# Nanobody mutations at the surface of a diphosphokinase

The target, 2-amino-4-hydroxy-6-hydroxymethyldihydropteridine diphosphokinase from a gammaproteobacterium: MAQVYISVGSNLERERNIATALQALTESYGELQQSSVYESAAVGFDSAPFYNLVVGFSTQESPRVIQDQLHAIEDRCGRQRTATLSARTLDLDLLLYDDQVMTDGKLVLPREDINRYAFVLGPLAEIAAASRHPVTAVSYAEMWAAFDDSDQPLTRIDWPPTVRPVGE

The starting nanobody: QVQLQESGGGLVQPGGSLRLSCIASGRTEGLATIGWFRQVPGKERTFVSGIHLKDGDTYYVNSVKGRFTISRDRAKNTVYLQMNSLKPEDTAVYYCAAFTLKGFKLYWGQGTQVTVSS

Folding the sequences together gives this model.
Amino acid sequence: MAQVYISVGSNLERERNIATALQALTESYGELQQSSVYESAAVGFDSAPFYNLVVGFSTQESPRVIQDQLHAIEDRCGRQRTATLSARTLDLDLLLYDDQVMTDGKLVLPREDINRYAFVLGPLAEIAAASRHPVTAVSYAEMWAAFDDSDQPLTRIDWPPTVRPVGE
Amino acid sequence: QVQLQESGGGLVQPGGSLRLSCIASGRTEGLATIGWFRQVPGKERTFVSGIHLKDGDTYYVNSVKGRFTISRDRAKNTVYLQMNSLKPEDTAVYYCAAFTLKGFKLYWGQGTQVTVSS
């Protein structure tokens, strides 16, 4: 069994697309570790803000099989919401597969986004705080504490969306 | 701005021992970890062992636990990898690597060849 972490993001019908993605991942991989959901600014000024989170799970599948499954889930969400549009509305990215360091075309592990984006590193550090980056050997908690996020603010969002008052 | 200098590689028989050294120089006060990776031709570099400089904690890939020991000499600003009970599958180029949390910068040495052969 390998421990896997996935970055999940959407900037179109964000609640529905994130919920659909989490259901699909649960169907494929079972119980997920799940970070809080965050709102983040889009990279660049011409896109809507994202909801972002990181999920973790264990699997015997290879990195390539996981990547193919992630692409299938992205396609399903795009087809269902934007039957007449070709725009991508769900991003599922493989961040980590145990301690593997590899490059195989677009499949790069560990993913460089971990080092670059608050919307990846923050949620990852939330659920994998004591785990270590396979190249640098520092914990994600240490990386997050040192990350300069002054131009990448994150806002925690209540998740899942509530349809009636809690405590009934 | 951190320079790493490895030494101690060579040819050794199975069951033998080697001690690798990595001397760090330059602006070393911001380093968080120093460790060792190894690379077999045609494959990716893989983690071997690391030491966290603030608390001295050490980490090992499972295949070397009990055989390899990483240590640090603060006075010499040097990290060592003592490799005991060497096996042919330990044959690789061994790289020292250092990481600073400021700016998430990773530095590599030039590598030293370790060959385990009868």

The target site combines helical residues, including N115, L121, E142, M143 and A146, with loop residues such as R132, P134 through V138, and F147. Numbering is sequential along each chain, with no antibody scheme applied. All structures and outcomes are computed, and none has experimental support. Each design mutates the current lead, initially the starting nanobody.

## F to L at position 104

Problem: Does this mutation enhance predicted binding?

Solution: No, it diminishes it. In CDR3, F104 lies against target N115, L121, M143 and F147. Leucine loses L121, and binder L101 loses target M143, suggesting that this compact, branched side chain fills the greasy patch less well.

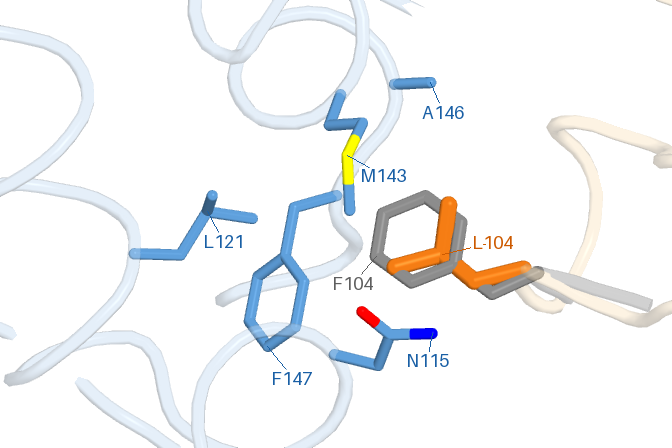
F to L at position 104, with the old side chain gray, the new one orange, and target N115, L121, M143 and F147 blue. In every panel, a dashed line is a polar contact in that particular model; the text follows the consensus of the predictions, so the two can differ.

## Y to L at position 59

Problem: Does this mutation help or hurt predicted affinity?

Solution: Neither, so the lead stays. Leucine keeps this CDR2 position against target R132 but cannot make tyrosine's hydrogen bond to it. That bond apparently adds little here.

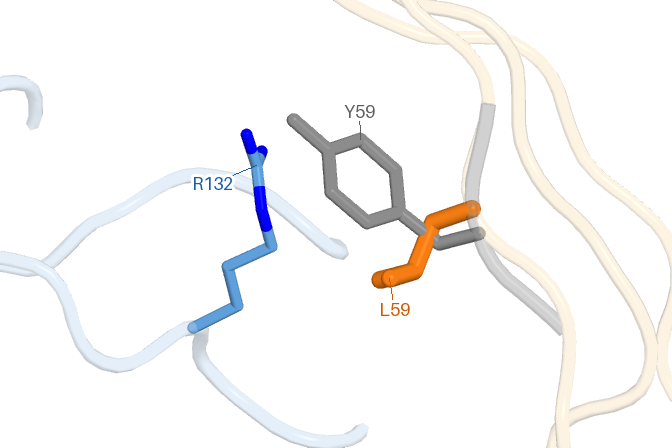
Y to L at position 59, beside target R132.

## F to W at position 99

Problem: Is this design a tighter or looser binder in the model?

Solution: Far looser. F99 in CDR3 rests on target T136 and V138, whereas the tryptophan design finds no reliable placement. Its double ring may be too bulky.

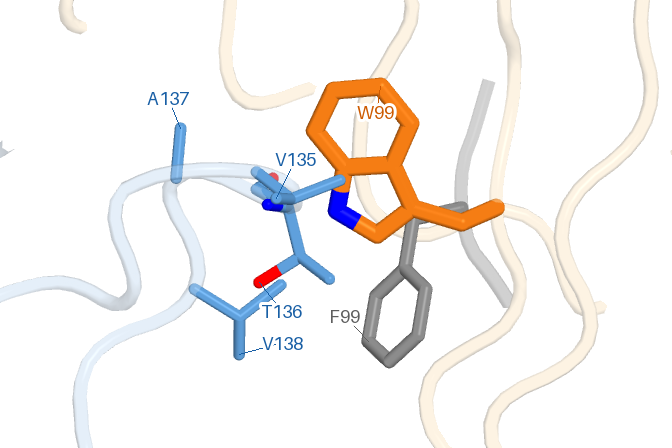
F to W at position 99, with target V135 through V138.

## G to L at position 30, H to Y at position 52

Problem: How does this pair compare with the current lead in predicted affinity?

Solution: It falls short. Like histidine, Y52 in CDR2 touches and hydrogen-bonds to target E142, while binder T33 loses target A137. Neither residue at position 30 steadily meets the target. Losing glycine's flexibility might strain CDR1, but the mutations' effects cannot be separated.

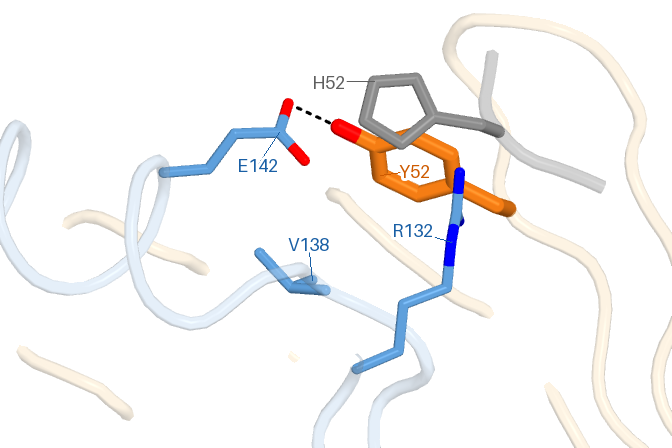
H to Y at position 52, with target R132, V138 and E142.

## Y to E at position 59, L to H at position 101

Problem: True or false: this design is expected to outperform the current lead.

Solution: False, it underperforms badly, with no dependable pose. Binder Y59 meets target R132, and L101 in CDR3 covers target V138, E142, M143 and A146. Polar histidine may suit that mostly nonpolar surface poorly, though the glutamate could also be responsible.

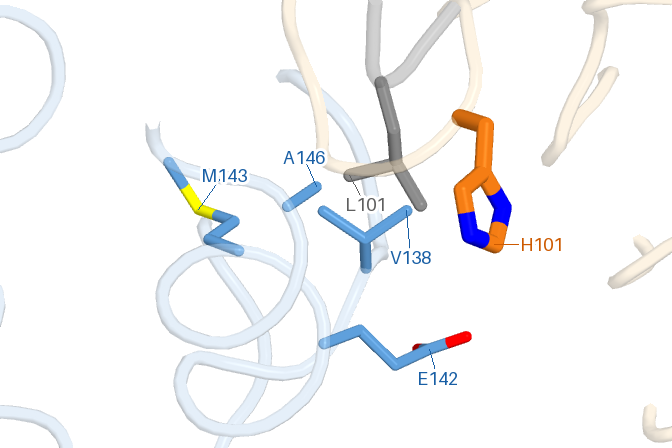
L to H at position 101, overlaid on the lead's pose near target V138, E142, M143 and A146.

## F to I at position 99

Problem: Is modelled binding enhanced by this mutation?

Solution: No, it is greatly diminished, and the pose becomes uncertain. Together with the tryptophan result, this suggests that target T136 and V138 suit phenylalanine's particular size and flat shape.

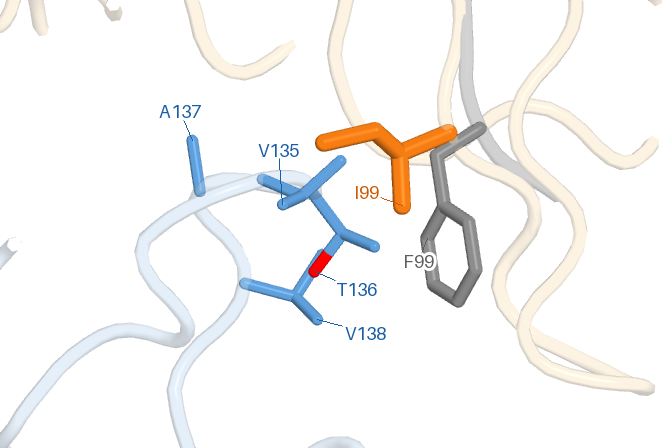
F to I at position 99, overlaid on the lead's pose near target V135 through V138.

## T to Q at position 33

Problem: Does this mutation help or hurt in the prediction?

Solution: It hurts greatly, leaving no convincing complex. T33 in CDR1 hydrogen-bonds to the backbone of target T136 and touches A137. Glutamine is probably too long for such a close approach.

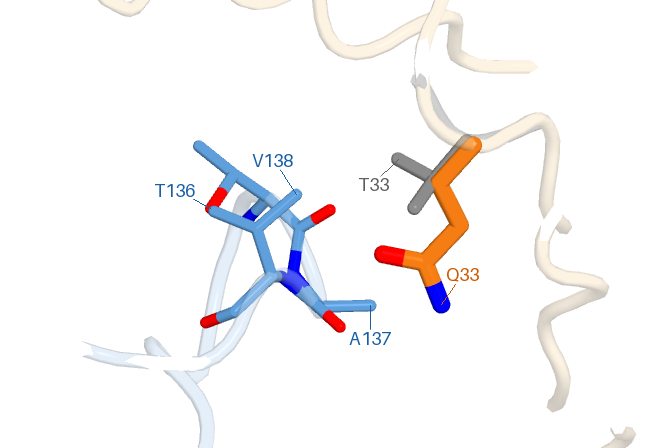
T to Q at position 33, overlaid on the lead's pose near target T136, A137 and V138.

## T to N at position 33, F to K at position 104

Problem: Is this design predicted to bind more tightly or more loosely?

Solution: Much more loosely, without a trustworthy pose. Asparagine may disrupt the bond to target T136, and lysine brings charge to the nonpolar patch around target M143. Either could explain the result.

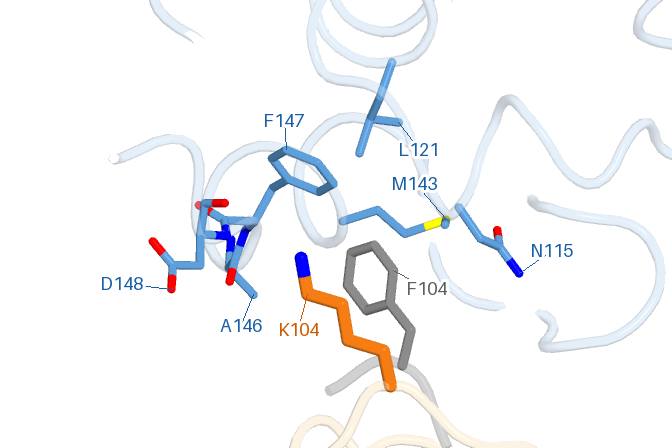
F to K at position 104, overlaid on the lead's pose near target L121, M143, F147 and D148.

## L to I at position 31, H to Y at position 52

Problem: How does this pair's computed affinity compare with the current lead's?

Solution: It outperforms the lead and replaces it, carrying both mutations forward. Y52 keeps the hydrogen bond to target E142 and now lies against R132, A137 and V138. Binder K54 gains a salt bridge to E142. Binder Y59 stops packing against R132 and bonds to the backbone of target V135 and T136, while binder T33 loses A137.

Position 31 in CDR1 has no steady contact before or after. Since Y52 fares worse alongside L30, its effect seems to depend on context, and neither mutation earns sole credit.

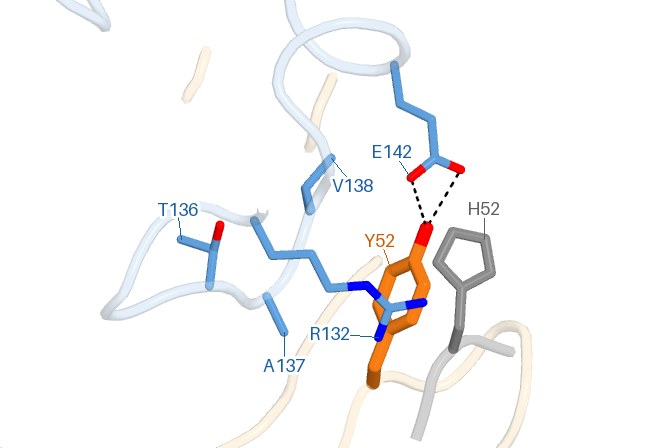
H to Y at position 52, with target R132, T136, A137, V138 and E142.

## G to E at position 103

Problem: True or false: this design beats the current lead in predicted binding.

Solution: False, it falls far behind and has no reliable pose. G103 makes no lasting target contact, so contacts do not explain this. CDR3 may need glycine's backbone freedom.

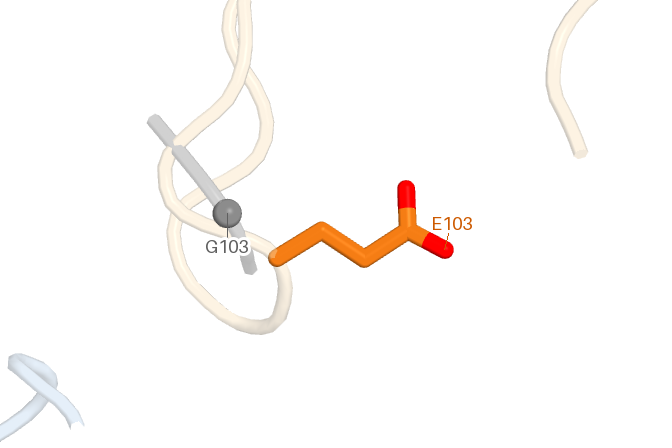
G to E at position 103, with no target residue close enough to draw.

## F to Q at position 104

Problem: Does this mutation enhance computed affinity?

Solution: No, it diminishes it. Glutamine keeps target F147 and hydrogen-bonds to the backbone of M143, but gives up packing against N115, L121 and M143. Binder L101 also loses target V138. The polar bond apparently cannot repay the lost nonpolar contact.

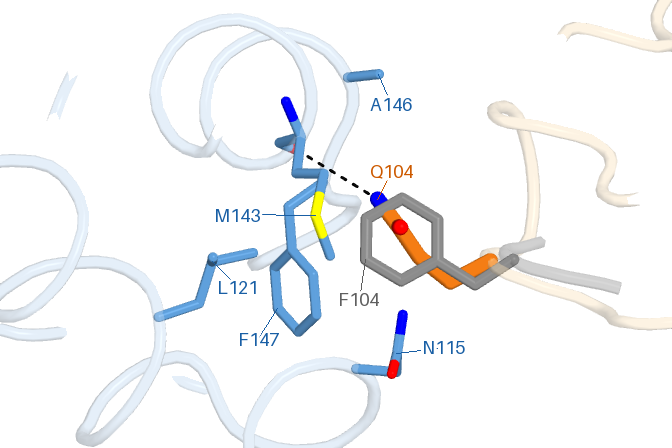
Q replaces F at position 104, near target N115, L121, M143 and F147.

## F to M at position 104

Problem: Does this mutation help or hurt modelled binding?

Solution: Neither, and the lead keeps F104. Methionine retains target N115, M143 and F147, trading L121 for A146. A flexible nonpolar chain seems an adequate substitute, so neither a ring nor the L121 contact looks essential.

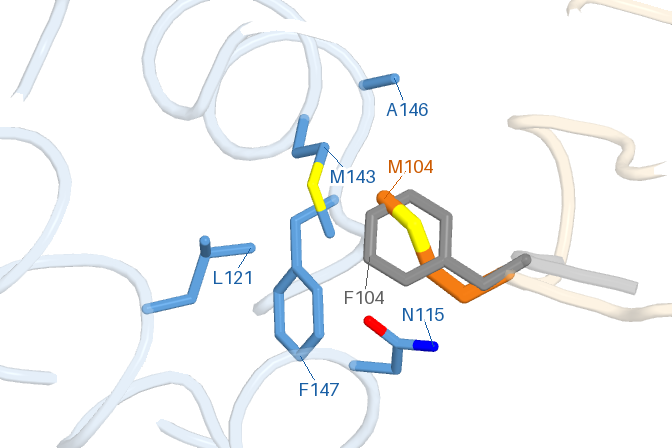
F to M at position 104, with target N115, L121, M143, A146 and F147.

## Y to N at position 52

Problem: Is this design expected to be tighter or looser?

Solution: Far looser. Asparagine only grazes target R132 and E142 and loses A137 and V138. Binder K54 loses its salt bridge, and Y59 returns from the target backbone to R132. The ring at position 52 probably supports its neighbors' arrangement.

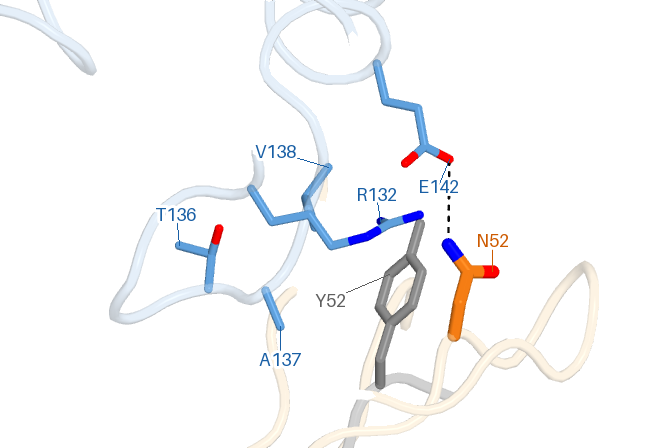
Y to N at position 52, with target R132, A137, V138 and E142.

## F to Y at position 104

Problem: How does this design's predicted affinity compare with the current lead's?

Solution: It falls far short, with no credible pose. Tyrosine adds only a hydroxyl, which may be crowded or lack a partner near target L121, M143 and F147.

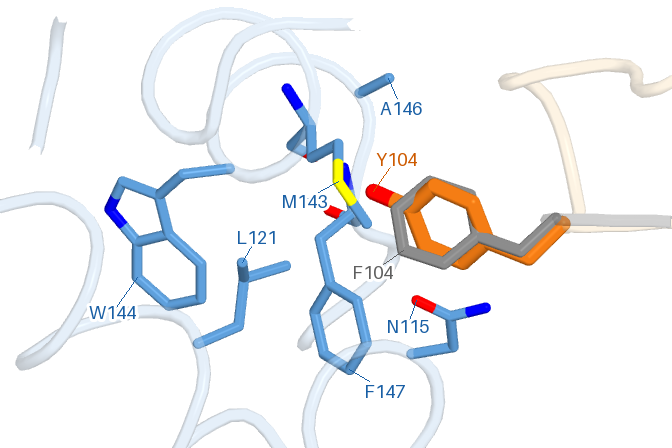
F to Y at position 104, overlaid on the lead's pose near target L121, M143, W144 and F147.

## D to Q at position 55

Problem: True or false: the model favors this design over the current lead.

Solution: False, it does far worse. D55 in CDR2 forms a salt bridge with target R132, while neutral glutamine holds no steady contact. Binder L101 gains target E142, but K54's salt bridge and Y59's backbone bonds disappear. The negative charge may anchor the whole loop.

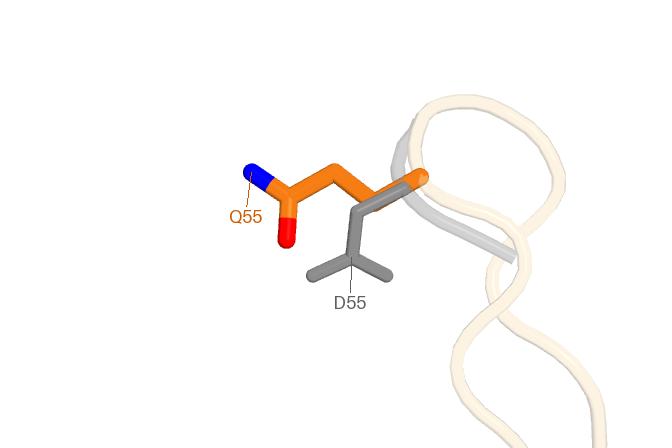
D to Q at position 55, with the old binder overlaid on the new pose and no target residue close enough to draw.

## Y to W at position 59

Problem: Is predicted binding enhanced by this mutation?

Solution: No, it is sharply diminished. Tryptophan touches target R132 and A137 but loses tyrosine's packing against V135 and its backbone bonds to V135 and T136. Binder L101 also loses target M143. Leucine is tolerated before those bonds form, so tyrosine may matter more in this arrangement, or tryptophan may be too large.

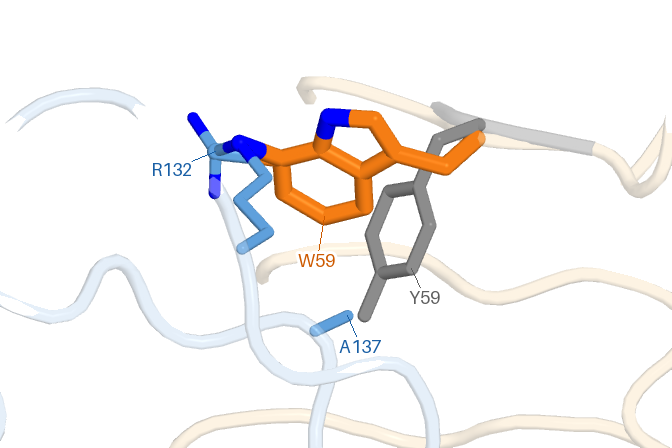
Y to W at position 59, with the old binder overlaid on the new pose near target R132 and A137.

## L to F at position 106

Problem: Does this mutation help or hurt expected affinity?

Solution: It helps, and this design becomes the lead. L106 in CDR3 has no steady target contact, whereas phenylalanine reaches target V135. Its longer ring plausibly extends the nonpolar cover of that valine.

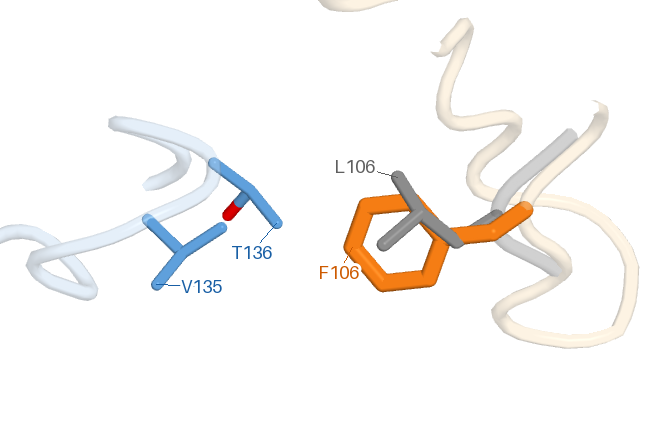
L to F at position 106, beside target V135 and T136.

## The resulting design

The best design carries I31, Y52 and F106, has a confidently modelled interface, and is predicted to bind far better than the start: QVQLQESGGGLVQPGGSLRLSCIASGRTEGIATIGWFRQVPGKERTFVSGIYLKDGDTYYVNSVKGRFTISRDRAKNTVYLQMNSLKPEDTAVYYCAAFTLKGFKFYWGQGTQVTVSS

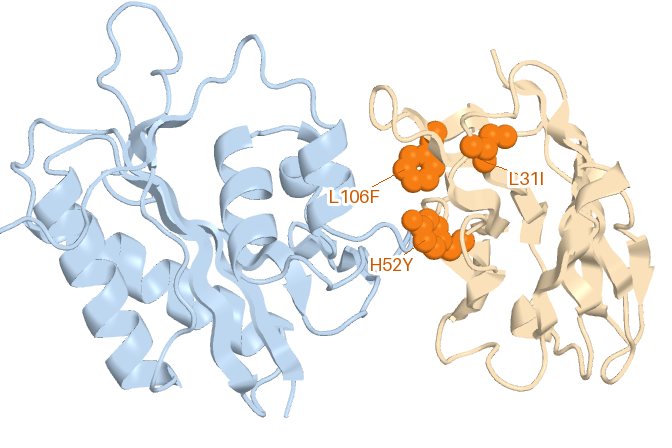
The whole complex, with the target pale blue, the binder pale orange and the mutated side chains as orange spheres.

## What this target wants

The predictions favor nonpolar cover of the target's loop and neighboring helices. Binder F37, F47 and F106 gather around target V135, F99 fits against T136 and V138, and L101 covers V138, M143 and A146. Position 104 suits phenylalanine or methionine against target M143 and F147.

They also favor precisely placed polar groups. Binder T33 and Y59 hydrogen-bond to the target loop's backbone, and Y52 spans target R132, A137, V138 and E142. Charges are complementary, with binder D55 and D57 facing R132 and K54 facing E142.

They argue against leucine or polar groups at binder position 104, reshaping F99, lengthening T33, shrinking Y52, neutralizing D55, enlarging Y59, and putting glutamate in place of G103.